Side-chain replacements in an antibody Fv against an Alteromonas DUF4265 protein

The binder covers a surface made mostly of loops, taking in stretches near both ends of the target sequence and the edges of a few helices. The target is a DUF4265 domain-containing protein from Alteromonas, possibly just one domain of it. All structures and outcomes here are predictions from a structural model, and none has been measured.

Target sequence: MDLYIGKGIDSLLFGITENEAQKLLGSPDKSYFTDSGCKRIQYNELEIELSFEPDSDNRLGWLEVHNKEAKLFGSSLIGLSEKTAVELLSSMLNSKPKYDDFGGFTSINYEDEWLELQVQFGIVKCINFGVLFRENGAPSWPRT

Starting Fv: VH: EVQLQESGAELMKPGASVKISCKATGYTSKNAFTEWIKQRPGHSLEWIGEILISLGIAYYNEKVKGKVTFTADASSNTAYMQLSSLTSEDSAVYYCAREEDDEEYWGQGTTLTVSS VL: DIELTQSPATLSVTPGDSVSLSCRASQSVSKYLHWYQQKSHESPRLLIKYATQSVSGIPSRFSGSGSGTDFTLSINSVETEDFGVYFCQQSSQLPETFGGGTKLDIK

This is the structural model for those sequences.
Amino acid sequence: MDLYIGKGIDSLLFGITENEAQKLLGSPDKSYFTDSGCKRIQYNELEIELSFEPDSDNRLGWLEVHNKEAKLFGSSLIGLSEKTAVELLSSMLNSKPKYDDFGGFTSINYEDEWLELQVQFGIVKCINFGVLFRENGAPSWPRT
Amino acid sequence: EVQLQESGAELMKPGASVKISCKATGYTSKNAFTEWIKQRPGHSLEWIGEILISLGIAYYNEKVKGKVTFTADASSNTAYMQLSSLTSEDSAVYYCAREEDDEEYWGQGTTLTVSS
Amino acid sequence: DIELTQSPATLSVTPGDSVSLSCRASQSVSKYLHWYQQKSHESPRLLIKYATQSVSGIPSRFSGSGSGTDFTLSINSVETEDFGVYFCQQSSQLPETFGGGTKLDIK
Repeated sequence: MDLYIGKGIDSLLFGITENEAQKLLGSPDKSYFTDSGCKRIQYNELEIELSFEPDSDNRLGWLEVHNKEAKLFGSSLIGLSEKTAVELLSSMLNSKPKYDDFGGFTSINYEDEWLELQVQFGIVKCINFGVLFRENGAPSWPRT
Repeated sequence: EVQLQESGAELMKPGASVKISCKATGYTSKNAFTEWIKQRPGHSLEWIGEILISLGIAYYNEKVKGKVTFTADASSNTAYMQLSSLTSEDSAVYYCAREEDDEEYWGQGTTLTVSS
Repeated sequence: DIELTQSPATLSVTPGDSVSLSCRASQSVSKYLHWYQQKSHESPRLLIKYATQSVSGIPSRFSGSGSGTDFTLSINSVETEDFGVYFCQQSSQLPETFGGGTKLDIK
């Protein structure tokens, strides 16, 4: 399972519809709506959650990854210490993250890359990332 | 109208390094990938990789690991591809390509010849 | 890597003939299959995107069909300017891959 900033997870690409995602992955194990109206679907075996964005014609715009086998830039970050994970990303990215403490976890946010690490007890627990945006605010869909 | 202009043809000796450029002119969107494609004479097209000029994020074909390095200059909207330790296998035409507003644009190609 | 197999390797036709070019993927690429034309000494030109979608400025005699693993490019009433090599390409996953090409020759 390879994560690609700006593109998606392997063949699961930003910009697909929920129907297209289900054709690729099968029926989800759980689905629900967020307070902001995003449709979320979960795949327990893959340990991922997909978010379909109402402001983007209900297309896949955000991914939450809990799978320890997931690789970003060839490295498995989930399960690493916060320090090790940030040092690894600093060798691959030119940007510096912003840190926010939400009580239950620390958010490490790479805003330009639309990439977030969530850390609990000093350990990376998930990787979240989304579609990139054009200067006009429209999504930059892979191959769109 | 978007146009991609590549650097001119190169004649190189084995073991040398070369840097090929791809400059985009016209309106180009932020956060679109610029791709690099290789074509040896009589062969199909081979995807080398891609770079996001705005962020410097690059993805490579595993087959070119250690051979190719992508860089970019966001201020000039230019992508660069460096090939190292040149061999005759590197003799090819190298294209850059980019998608803008559901249209696809290709550079004119840069011919690289590595002499024996 | 997803392998794309194109057939036939060469197709000899007379102008006015209608032809079909095949591309088969080693695994599903969903709709993420694109068709290109390359004439001698030119850059590739996108003909069909997402298996079936027309491209602005491309003659309507070019059409695409298929999904998953089996794809077809159809050229209705081939014209002399259509001779060249045709490639399929998948963008479903990295690395992106191209087929070996089908050469369209004049008979």

Residues are numbered sequentially along each chain, without an antibody numbering scheme. Binder residues are marked heavy-chain or light-chain, and unmarked residues belong to the target. Each round builds on the best design so far and is compared with it.

1. Light-chain Y32V, in CDR-L1, makes the modelled interaction weaker. The tyrosine rests against the target's Leu13, whereas valine keeps no lasting contact, probably because it is too short. New hydrogen bonds from heavy-chain Ser29 to Glu135 and from light-chain Tyr36 to Arg143 do not compensate, and the tyrosine stays.

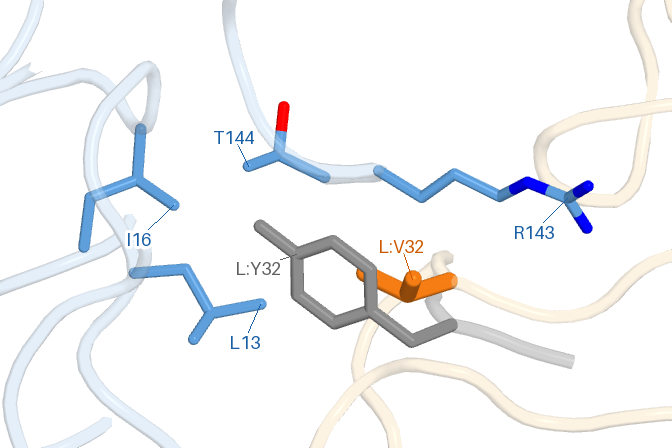
Light-chain Y32V near the target's Leu13 and Ile16, with the old side chain gray, the new one orange and target residues blue. Each close-up shows one of several predicted models, with close polar atoms joined by dashes; the discussion ignores those that don't recur across predictions.

2. Heavy-chain F33Y is combined with light-chain Y32R/S91T, and the modelled interaction weakens. Heavy-chain Tyr33 still lies against Lys7 and adds a hydrogen bond to the Ile5 backbone, while light-chain Thr91 meets Arg143 as the serine does. Light-chain Arg32, however, gives up the Leu13 contact and only grazes Ser11, Ile16 and Thr144. Contacts with Glu135, Lys7 and Thr144 also disappear elsewhere. Losing the light-chain tyrosine is a plausible cause, given round 1, but it is not isolated here. None of the three is kept.

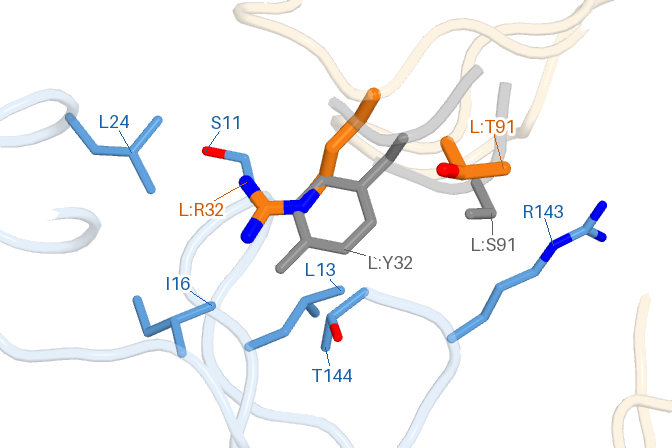
Light-chain Y32R/S91T with the target's Ser11, Leu13, Ile16, Arg143 and Thr144.

3. With heavy-chain E99Q, in CDR-H3, the modelled interaction is about the same. The glutamate touches Thr144 and hydrogen-bonds to its backbone, while the neutral glutamine lies against Arg143 instead. One contact seems to offset the other, and the starting design remains in place.

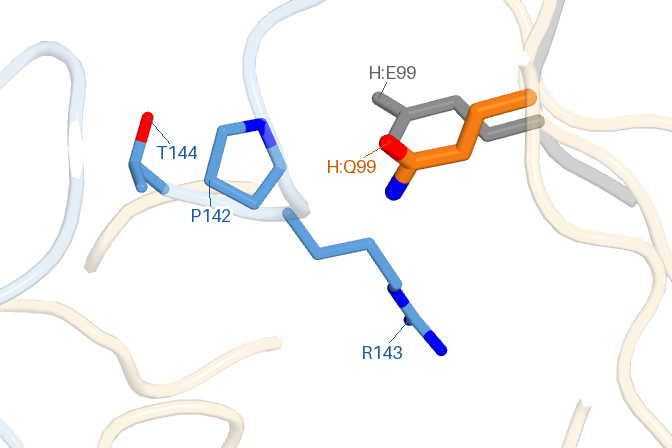
Heavy-chain E99Q beside the target's Pro142, Arg143 and Thr144.

4. Heavy-chain N31R/I57F leaves the modelled interaction far weaker, and the model cannot place the binder reliably. In CDR-H1, heavy-chain Asn31 normally touches Leu132 and hydrogen-bonds to the Phe133 backbone, while its own backbone bonds to Ser140. In CDR-H2, heavy-chain Ile57 fits against a hydrophobic patch of Ile5, Phe73 and Leu93. Either larger side chain could crowd its site, and both are dropped.

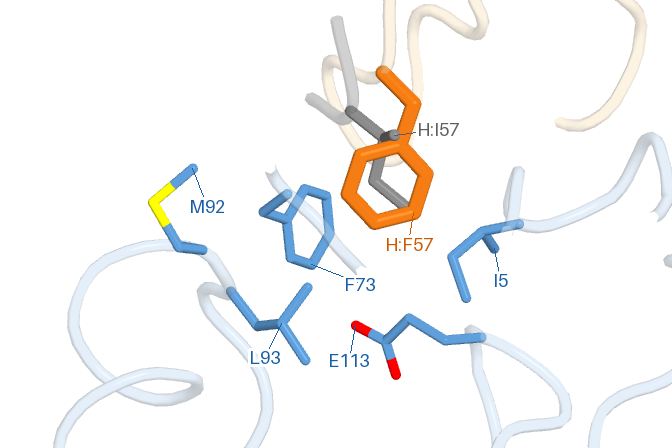
Heavy-chain I57F at the target's Ile5, Phe73 and Leu93.

5. Heavy-chain L55F/D101S together with light-chain K31F also makes the modelled interaction much weaker, with no trustworthy arrangement of the complex. Two salt bridges lose their binder partner: heavy-chain Asp101 with Arg134, and light-chain Lys31 with Glu20. A bulkier ring also replaces the leucine lying against Asp112 and Glu113. Any of these could be responsible, and the set is discarded.

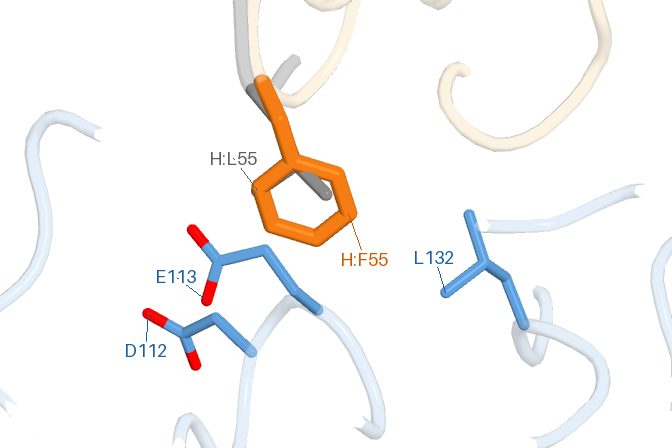
Heavy-chain L55F near the target's Asp112, Glu113 and Leu132.

6. When heavy-chain E99D is paired with light-chain Y50F, the modelled interaction gets stronger. The shorter acid trades the glutamate's Thr144 contacts for a salt bridge with Arg143. In CDR-L2, removing the tyrosine hydroxyl costs the hydrogen bonds to the backbone of Arg143 and Thr144, but the ring now lies against both residues. Charge pairing and ring packing may both suit this end of the target, though their shares cannot be separated. This becomes the best design so far.

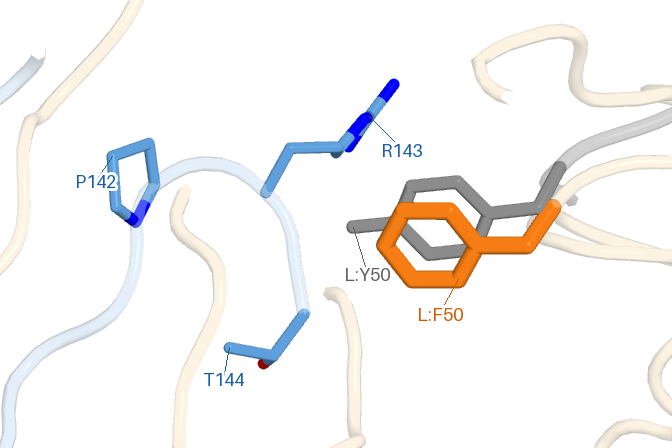
Light-chain Y50F against the target's Pro142, Arg143 and Thr144.

7. Heavy-chain D99E with light-chain Y32H/S92N sharply weakens the modelled interaction. The restored glutamate still forms a salt bridge with Arg143, so the loss of that pairing is not the explanation. Light-chain His32 only brushes Leu13, where the tyrosine covers both Leu13 and Ile16, and light-chain position 92 is marginal with either side chain. Heavy-chain Leu52 gains a contact with Leu132, but the bridge from light-chain Lys31 to Glu20 breaks. A loosened CDR-L1 would fit these changes. The round 6 design stands.

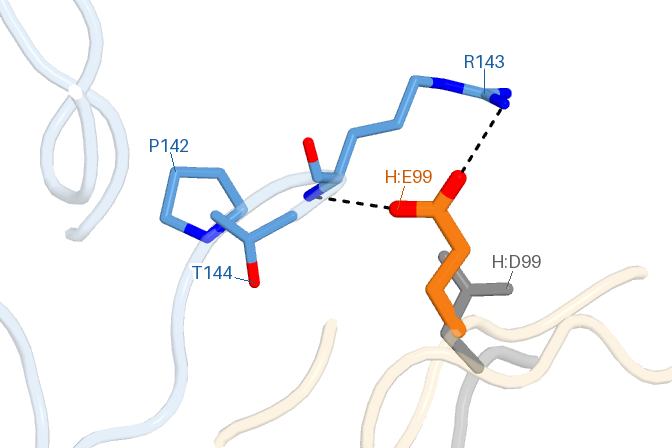
Heavy-chain D99E alongside the target's Pro142, Arg143 and Thr144.

8. Heavy-chain A32T, in CDR-H1, strengthens the modelled interaction. Alanine and threonine both make only glancing contact with Ser140, so the contacts do not explain the gain. The threonine is carried forward in the best design so far.

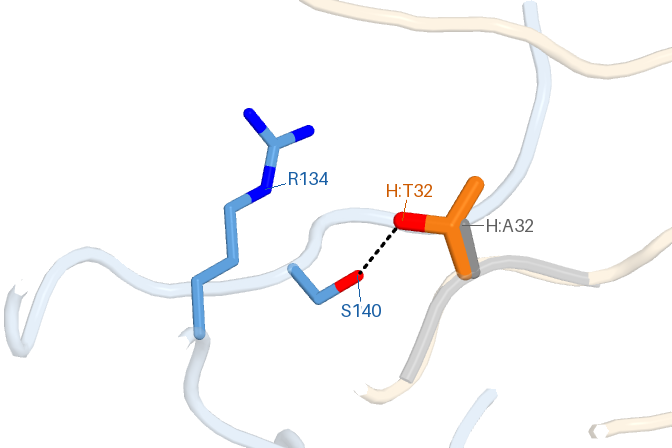
Heavy-chain A32T near the target's Arg134 and Ser140.

9. Heavy-chain T32N plus light-chain Q89E/E96Y leaves the modelled interaction essentially unchanged. Heavy-chain Asn32 gains a hydrogen bond to Ser140. In CDR-L3, the salt bridge to Arg143 passes from light-chain Glu96 to the new light-chain Glu89, and light-chain Tyr96 hydrogen-bonds to Lys7. This suggests that Arg143 can accept an acidic partner from more than one position. The round 8 design is retained.

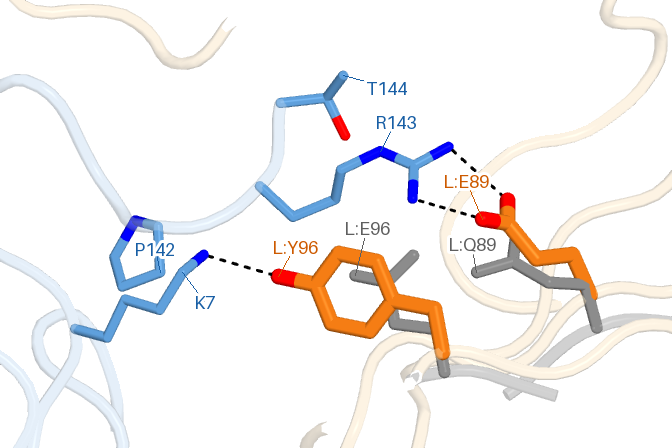
Light-chain Q89E/E96Y with the target's Lys7, Pro142, Arg143 and Thr144.

10. After light-chain L94R, in CDR-L3, the modelled interaction is far weaker. The leucine nestles against Tyr4 and Lys7. Arginine keeps the Tyr4 contact but brings a positive charge close to Lys7, and repulsion is the likely problem. The heavy chain is disturbed too: its Tyr59 leaves Lys7, and its contacts around Leu132 and Glu135 are reshuffled. The leucine stays.

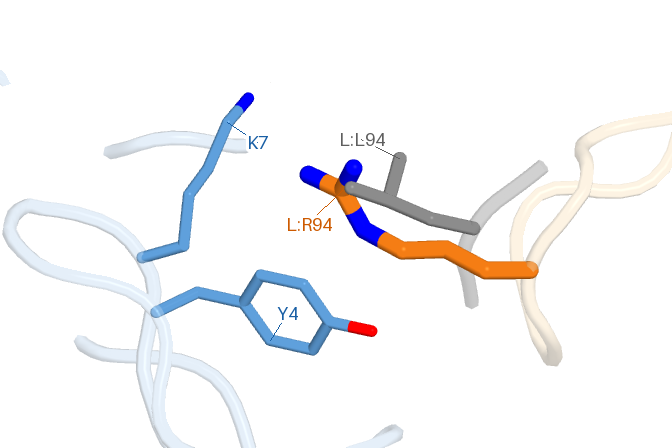
Light-chain L94R next to the target's Tyr4 and Lys7.

11. Heavy-chain N31I/Y59V with light-chain L94W weakens the modelled interaction greatly, and the binder's placement becomes uncertain. Isoleucine has no amide to bond with the Phe133 backbone. Valine lacks the ring and hydroxyl with which heavy-chain Tyr59 lies against Tyr4 and Lys7 and bonds to the Ile5 backbone. Tryptophan adds bulk beside the same Tyr4 and Lys7. The effects cannot be disentangled, and none is carried forward.

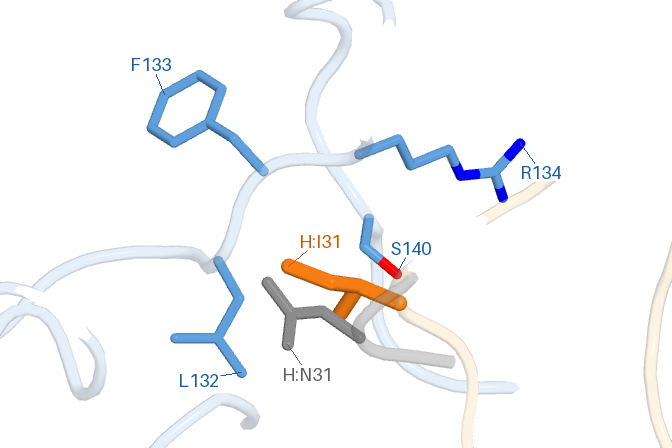
Heavy-chain N31I, laid onto the earlier design's pose, with the target's Leu132, Phe133, Arg134 and Ser140.

12. Heavy-chain F33W makes little difference to the modelled interaction. Both rings sit against Lys7, so this CDR-H1 site appears to have room for a larger aromatic without rewarding it. Around Arg143, a salt bridge from heavy-chain Asp99, absent in the round 8 model, returns, and a hydrogen bond from light-chain Tyr36 goes. The phenylalanine is kept.

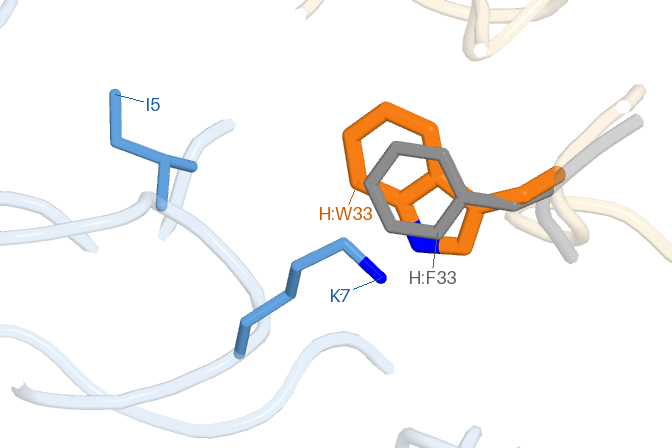
Heavy-chain F33W beside the target's Ile5 and Lys7.

13. With heavy-chain Y59W, in CDR-H2, the modelled interaction gets much weaker, and no dependable binding position emerges. Tryptophan is still aromatic, but it is wider and has no hydroxyl to offer the Ile5 backbone. Since this replacement is made alone, it suggests that the site by Tyr4 and Lys7 needs tyrosine's shape, its hydrogen bond, or both. The tyrosine remains.

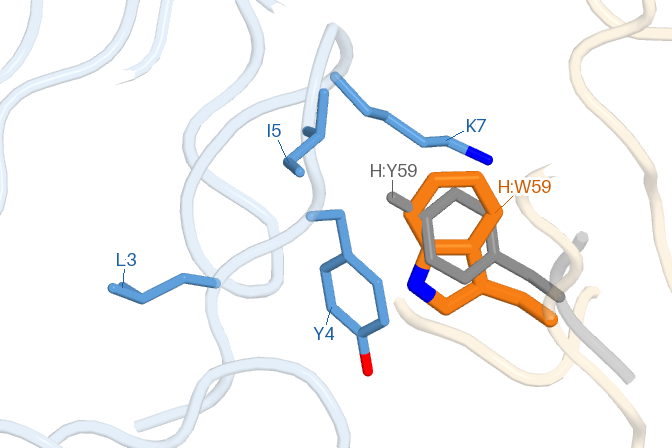
Heavy-chain Y59W among the target's Leu3, Tyr4, Ile5 and Lys7.

14. Heavy-chain N31S/Y59L/D99N produces a far weaker modelled interaction, again without a settled placement. Serine may be too short to reproduce the asparagine's bond to Phe133, and leucine offers neither the tyrosine's ring nor its bond to Ile5. Heavy-chain Asp99, here bonded to the Thr144 backbone, loses its charge. Round 13 makes the tyrosine a natural suspect, without clearing the other two. All three are set aside.

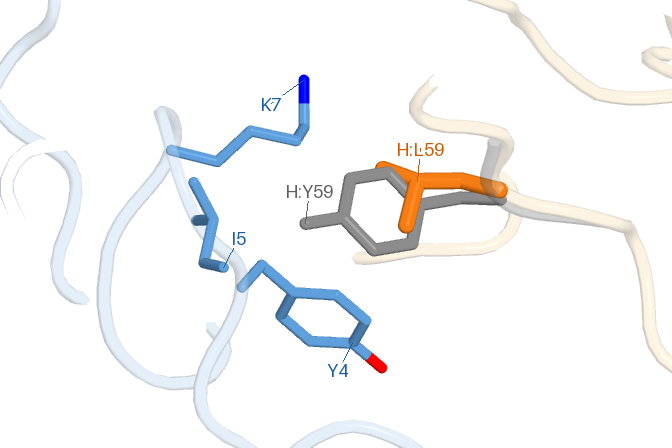
Heavy-chain Y59L, laid onto the earlier design's pose, with the target's Tyr4, Ile5 and Lys7.

15. Heavy-chain S29F/E104Y with light-chain S30L makes the modelled interaction stronger. Heavy-chain Phe29 keeps the serine's contact with Arg134, now through a ring, a common partner for arginine. Heavy-chain Tyr104 exchanges a salt bridge with Arg143 for packing against it, while heavy-chain Asp99 gains a salt bridge to that arginine and a hydrogen bond to Thr144. Light-chain Leu30 reaches the helical residues Glu20, Lys23 and Leu24, where serine has no stable contact. Burying more surface plausibly helps, but no single replacement can take the credit. All three are kept.

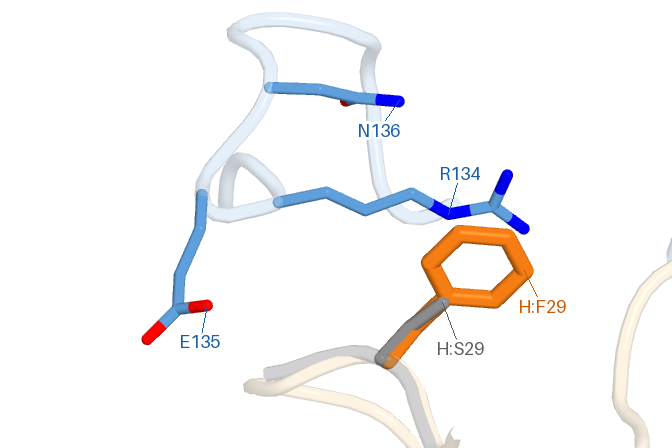
Heavy-chain S29F near the target's Arg134, Glu135 and Asn136.

The best design overall comes from round 15. It carries heavy-chain S29F/A32T/E99D/E104Y and light-chain S30L/Y50F. Its modelled interaction is far stronger than that of the starting design, and its interface is predicted with confidence.

Final Fv: VH: EVQLQESGAELMKPGASVKISCKATGYTFKNTFTEWIKQRPGHSLEWIGEILISLGIAYYNEKVKGKVTFTADASSNTAYMQLSSLTSEDSAVYYCARDEDDEYYWGQGTTLTVSS VL: DIELTQSPATLSVTPGDSVSLSCRASQSVLKYLHWYQQKSHESPRLLIKFATQSVSGIPSRFSGSGSGTDFTLSINSVETEDFGVYFCQQSSQLPETFGGGTKLDIK

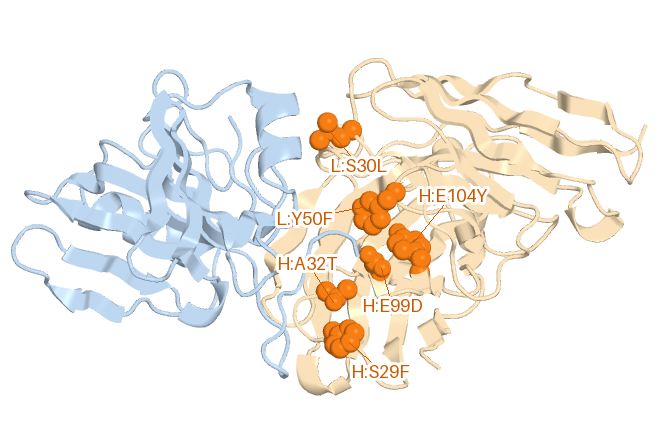
The whole final complex, with the target pale blue, the binder pale orange and the side chains that differ from the start as orange spheres.

So what does this target want? Around Tyr4, Ile5 and Lys7, the predictions favor tyrosine at heavy-chain 59, leucine at light-chain 94 and a ring at heavy-chain 33, with heavy-chain Glu50 pairing with Lys7. Around Arg143 and Thr144, they favor a mix of acid and aromatics, supplied by heavy-chain Asp99 and Tyr104 and light-chain Phe50, although the acids there can be rearranged. The patch at Leu13 and Ile16 prefers tyrosine at light-chain 32. The best model also has leucine at light-chain 30 against the neighbouring helix, phenylalanine at heavy-chain 29 against Arg134, and threonine at heavy-chain 32, whose benefit is unexplained.

The predictions argue most directly against a positive charge beside Lys7, tryptophan at heavy-chain 59 and a small side chain at light-chain 32. They also favor leaving heavy-chain Asn31, Leu55, Ile57 and Asp101 and light-chain Lys31 alone, with less certainty, because those residues are only ever replaced alongside others.